# Side-chain swaps in a minibinder against a bacterial ABM domain-containing protein

This site on a bacterial ABM domain-containing protein posed a problem of mixed chemistry. Nonpolar side chains lay among lysines on a surface of helices, a proline-containing loop and a strand, so a partner had to cover greasy patches while accommodating charges and polar backbone groups.

Target sequence: MIIVLATVESTTEDINNLHQAIVDMQTATIETEPGNISYTFTTEIANPSTMHIVEKWQSMDALKEHFTTPHMAAFQKAMAGYPPKSMDVKLYEVAQELPFPEM

Starting design, a helical minibinder of 93 residues: HRRRRVQRLVAAMLRLMRAAAENSDPDPERVLMMMREIQQRLDEMLEEFKEEGDDEQEVILMMAKNYFPRFIEYYLEKMRRRRRRRRRRRRHD

All complexes described here were computed models, and the binding outcomes were predicted from them rather than measured. Each trial was made on the current lead, meaning the best design so far, and compared with it.

Trial 1. R18I, in binder helix 1, gave a poorer predicted binder. The arginine had rested against target P83 and K85, whereas isoleucine reached only K85. Binder L14 and A21 also lost contacts, and binder E56 lost its hydrogen bond to the backbone of target L91. A short, branched side chain probably could not span this junction of loop and strand.

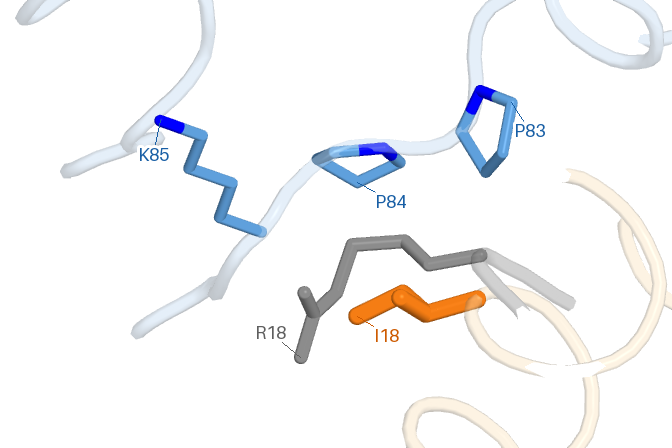
R18I beside target P83, P84 and K85, with the old side chain in gray, the new one in orange and target residues in blue. Dashes in these pictures mark polar contacts in a single prediction; the text goes by what most predictions agree on, which may be fewer bonds.

Trial 2. E56L and Y67V, both in helix 3, were together predicted to be damaging. Leucine gave up the glutamate's packing and backbone hydrogen bond with target L91 and met target M60 instead. The tyrosine had lain against target Q76 and M79 and bonded to the M79 backbone, but valine only grazed Q76 and M87. The binder shifted and helix 1 lost contacts, though neither swap could be blamed alone.

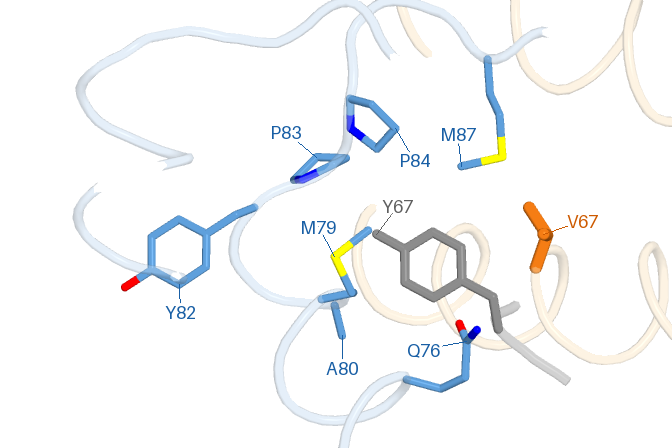
Y67V with target Q76, M79, M87 and nearby loop residues.

Trial 3. N66I, in helix 3, made a poorer predicted binder. Isoleucine replaced a hydrogen bond to the backbone of target F67 with packing against target F67 and Q76. Branched, nonpolar bulk seemed ill suited to this spot despite the added contact.

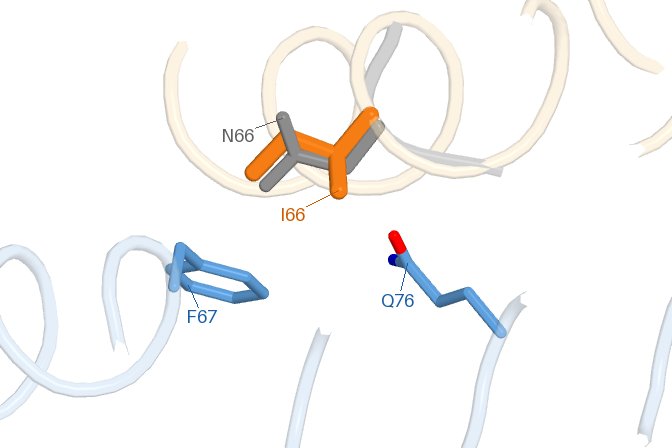
N66I next to target F67 and Q76.

Trial 4. Y67R was predicted to be damaging. Arginine still lay against target Q76 and M79 and also reached P84, but the hydrogen bond to the M79 backbone disappeared, as did that from binder E56 to target L91. Placing a charge in largely nonpolar surroundings was a plausible cost.

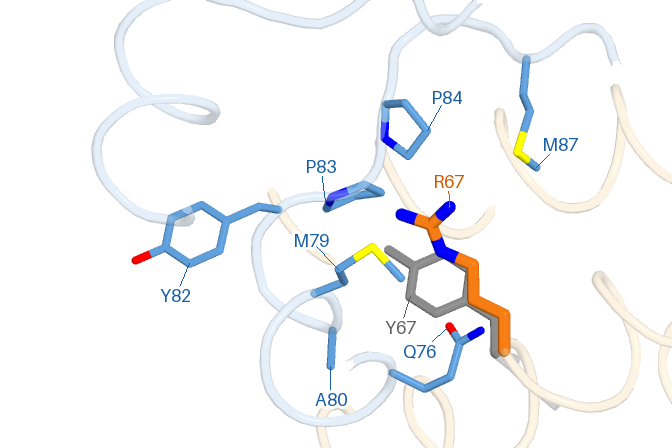
Y67R among target residues including Q76, M79 and P84.

Trial 5. The charge reversal E58K, in helix 3, yielded a poorer predicted binder. The glutamate had formed a salt bridge with target K64, while lysine found no stable partner. Binder D54 took over from D55 in contacting target M60 and K64, which apparently did not make up for losing an acid near that lysine.

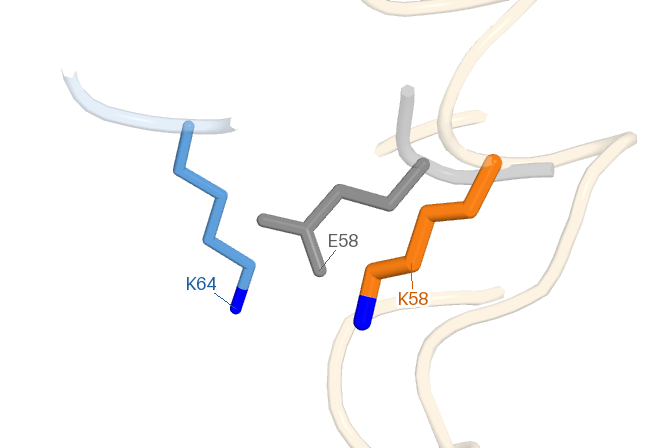
E58K and target K64.

Trial 6. Y67M was predicted to be tolerated, with no clear gain, so the current lead kept its tyrosine. Methionine held on to target Q76 and exchanged M79 for M87, while binder L14 gained target M87 and binder F71 gained target A80. The tyrosine's backbone hydrogen bond therefore looked dispensable. Set beside valine and arginine, this suggested that the position suited a large, uncharged side chain.

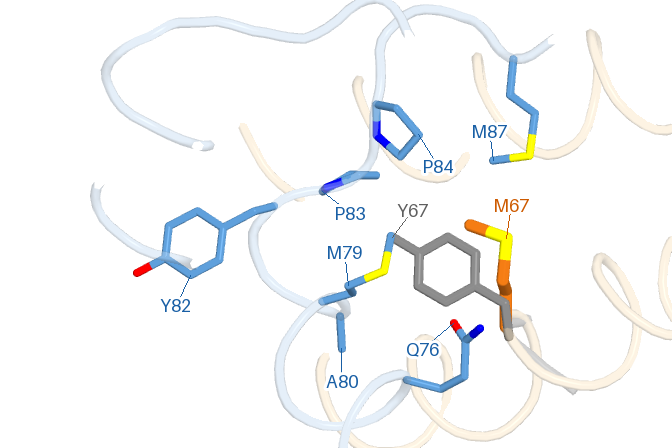
Y67M with target Q76, M79, A80, M87 and the neighboring loop.

Trial 7. K50R, in helix 2, left predicted binding essentially unchanged and was not kept. Neither side chain made lasting contact with the target, and the charge was conserved.

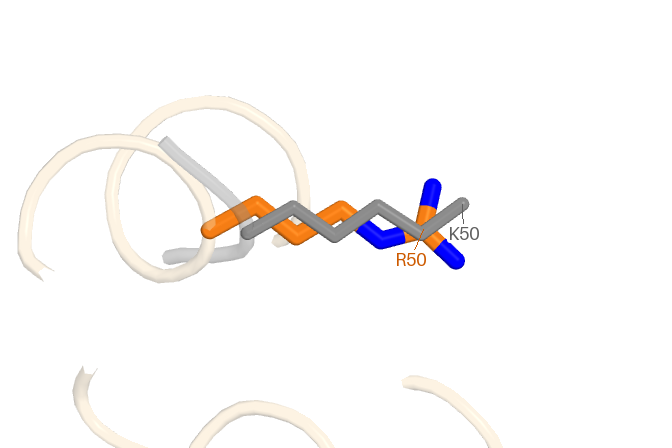
K50R, with no target residue near enough to be drawn.

Trial 8. D55Y with V59W, both in helix 3, produced a far poorer predicted binder. Tyrosine lost the aspartate's contact with target M60 and its salt bridge to K64. Tryptophan kept the valine's partners, target L63, F67 and L91, and added V89. However, binder E56 left target L91 for a salt bridge with K90, and binder M62 came off target K64. The missing acid, crowding by the large ring, or both could have been responsible.

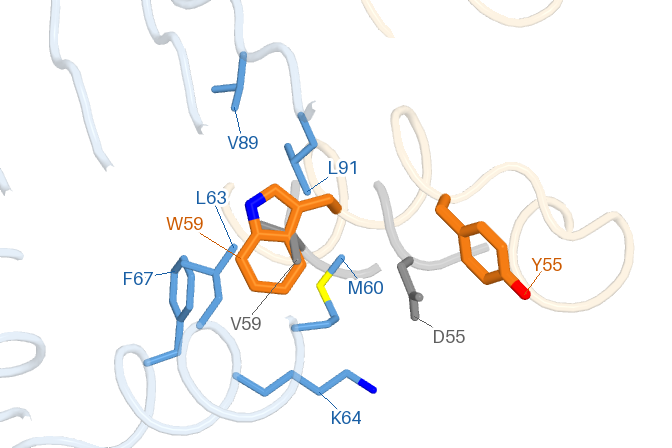
D55Y and V59W with target M60, L63, K64, F67, V89 and L91.

Trial 9. A21K, in helix 1, was predicted to be advantageous and entered the current lead. Alanine had touched only target P83. Lysine kept that contact, extended to target G81 and hydrogen-bonded to its backbone. Its hydrocarbon stem probably suited the proline ring while carrying the amine within reach of a loop carbonyl.

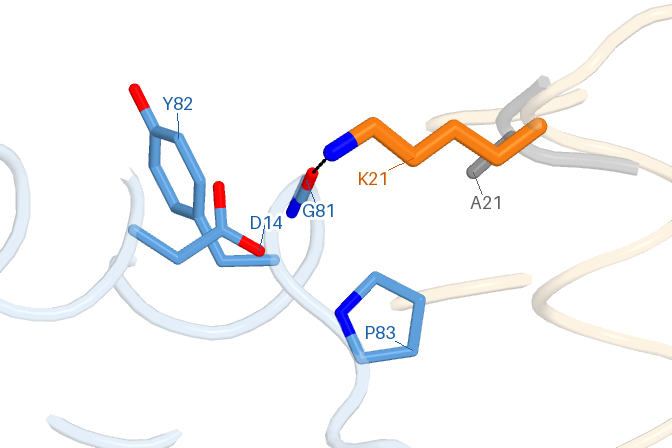
A21K near target D14, G81, Y82 and P83.

Trial 10. Q7E in helix 1 and N66G in helix 3 gave a better predicted binder, and both were carried forward. Binder position 7 had no stable target contact before or after. In the current lead, N66 had only brushed target F67 and Q76; glycine brushed Q76 alone, and binder Y67 lost its packing against that residue. The contacts did not explain the gain, and neither swap was tested separately.

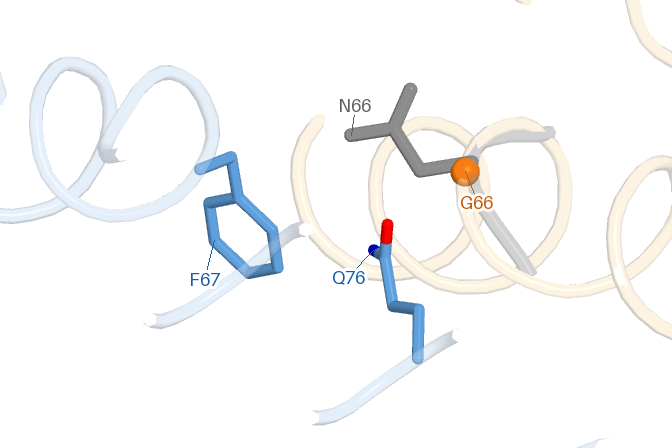
N66G beside target F67 and Q76.

Trial 11. R70H and F71L, in helix 3, were predicted to be severely damaging as a pair. Histidine preserved the arginine's packing against target Q76 and K77 and added a hydrogen bond to the A73 backbone. The phenylalanine had leaned on target P83, whereas leucine scarcely reached A80. Binder K21 left target G81 for a salt bridge with target D14, and binder E56 lost its bond to target L91. This trial alone could not divide the cost between the swaps.

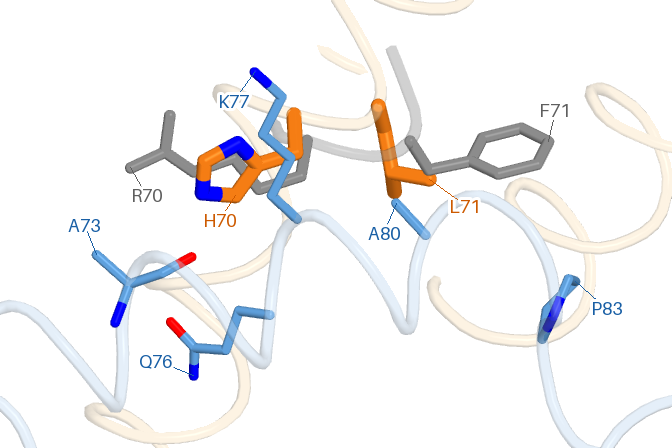
R70H and F71L with target A73, Q76, K77, A80 and P83.

Trial 12. V59A resulted in a poorer predicted binder. Valine had nestled against target L63, F67 and L91, all of which alanine only skimmed. The smaller side chain likely left this hydrophobic patch underfilled.

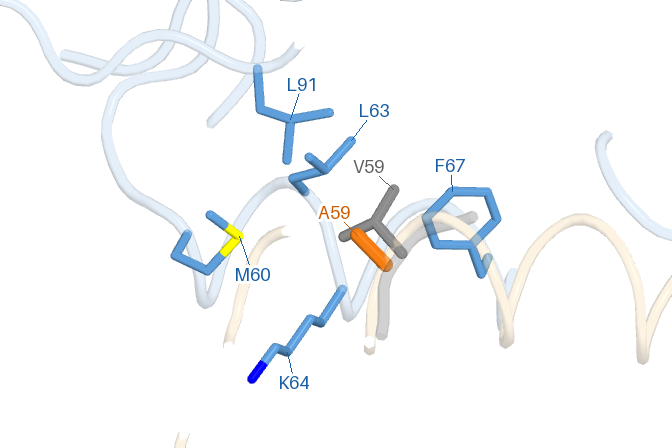
V59A among target M60, L63, K64, F67 and L91.

Trial 13. R70Q was predicted to be neutral, and the current lead stood. Glutamine lay along target Q76 and K77 as arginine had, suggesting that the positive charge was not needed.

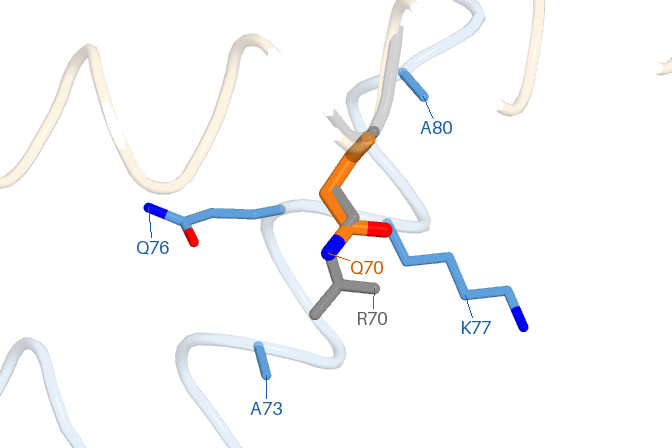
R70Q with target A73, Q76, K77 and A80.

Trial 14. Combining E58D and V59N gave a much poorer predicted binder. The shorter acid no longer reached target K64. Asparagine abandoned target L63 and F67 for the strand, lying against V89, K90 and L91 and bonding to the V89 backbone. The binder moved, and its D55 lost target M60 and K64. Both reduced reach and a polar group at a greasy patch were plausible causes.

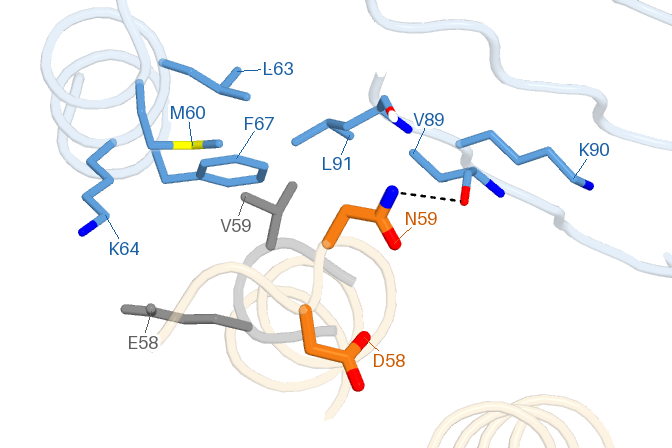
E58D and V59N with target residues including L63, K64, F67, V89 and L91.

Trial 15. R70G was predicted to be damaging. In place of the arginine's packing against target Q76 and K77, glycine made only glancing contact with K77 and A80. Binder Y67 lost its bond to target M79, though it gained M87, and binder Y74 lost target A80. Given the glutamine result, the position appeared to need a side chain long enough to pack; glycine may also have loosened the helix.

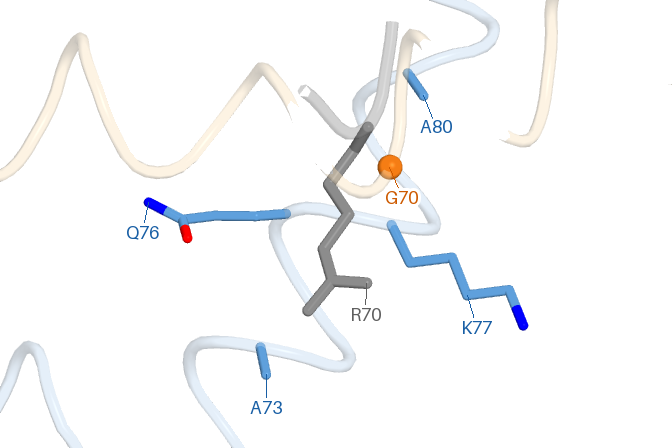
R70G near target A73, Q76, K77 and A80.

Trial 16. F71L on its own made a far poorer predicted binder, so it could have accounted for trial 11 without R70H. Packing against target P83 again gave way to a faint touch on A80, and binder E56 again lost its bond to target L91. New salt bridges from binder R18 and K21 to target D14 did not compensate. The large effect suggested that the ring might also have braced the binder's own helices.

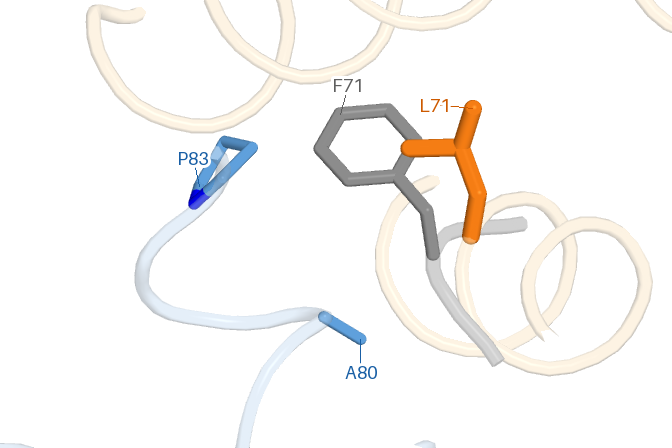
F71L beside target A80 and P83.

Trial 17. L14F, in helix 1, was predicted to be tolerated but brought no advantage and was not adopted. Leucine had contacted target P84 and S86, while phenylalanine contacted P84 and M87. Binder R18 gained target P84, and binder Y67 regained target Q76. Either hydrophobic side chain seemed able to cover the start of the strand.

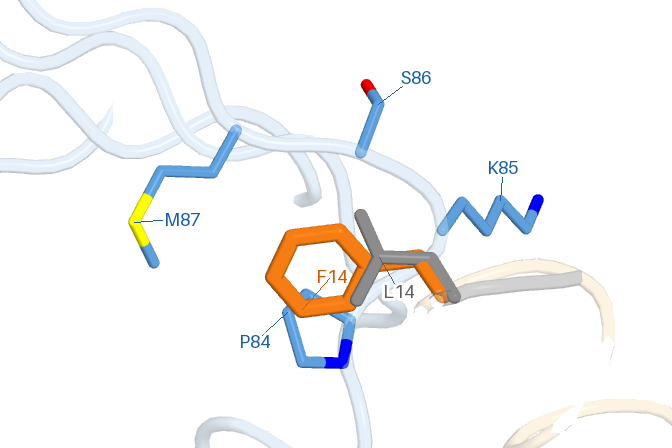
L14F with target P84, K85, S86 and M87.

Trial 18. M63F, in helix 3, gave a better predicted binder, which became the current lead. Methionine had touched target F67, M87 and V89. Phenylalanine let go of V89, kept the others and reached target M72, Q76 and M79, with a backbone hydrogen bond to Q76. The rigid ring probably filled this methionine-rich hollow more fully, outweighing a new close approach of binder R3 to the like-charged target K90.

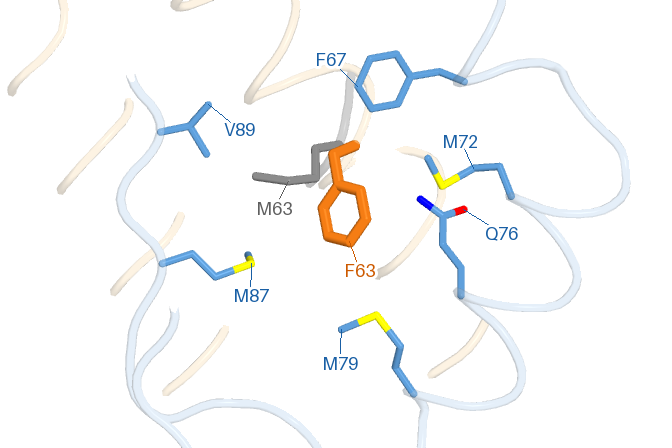
M63F among target F67, M72, Q76, M79, M87 and V89.

Trial 19. L14D was predicted to be highly damaging. In the current lead, leucine had covered target P84, S86 and M87, but aspartate held no stable contact. Binder M17 and R18 came off target P83, and binder K21 lost its bond to target G81. A carboxylate is costly to remove from water, which probably loosened helix 1 where leucine and phenylalanine had both fitted.

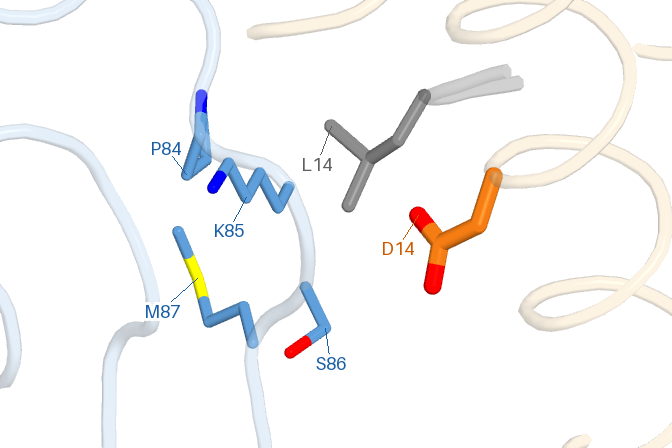
L14D next to target P84, K85, S86 and M87.

The best design overall came from trial 18 and carried Q7E, A21K, M63F and N66G. It was a far better predicted binder than the starting design, and its interface was modeled with confidence.

Final sequence: HRRRRVERLVAAMLRLMRAAKENSDPDPERVLMMMREIQQRLDEMLEEFKEEGDDEQEVILMFAKGYFPRFIEYYLEKMRRRRRRRRRRRRHD

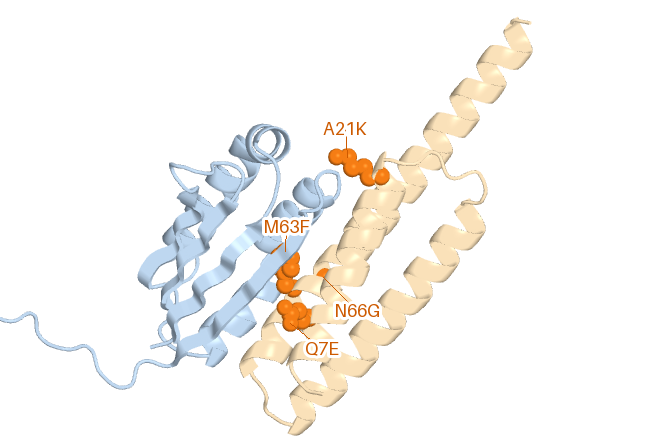
The whole final complex, with the target in pale blue, the binder in pale orange and the side chains that differ from the start as orange spheres.

The predictions favored a hydrophobic center on binder helix 3: a medium-sized valine at 59 against target L63, F67 and L91, an aromatic ring at 63 among the target's methionines, and a large, uncharged tyrosine or methionine at 67. Further along the binder helix they favored arginine or glutamine at 70 and phenylalanine at 71. On helix 1 they favored leucine or phenylalanine at 14, arginine over isoleucine at 18, and a lysine at 21 that reached the target's loop backbone.

At the rim, the preferred models kept binder D55 and E58 paired with target K64, and binder E56 bonded to the backbone of target L91, although only E58 was swapped alone. Binder E7 and G66 were supported only as a pair. The predictions argued against an acid at binder position 14, positive charge at 58 or 67, isoleucine at 66, and trimming 59 to alanine, 70 to glycine or 71 to leucine. New salt bridges or hydrogen bonds did not rescue predicted binding when the central packing was lost.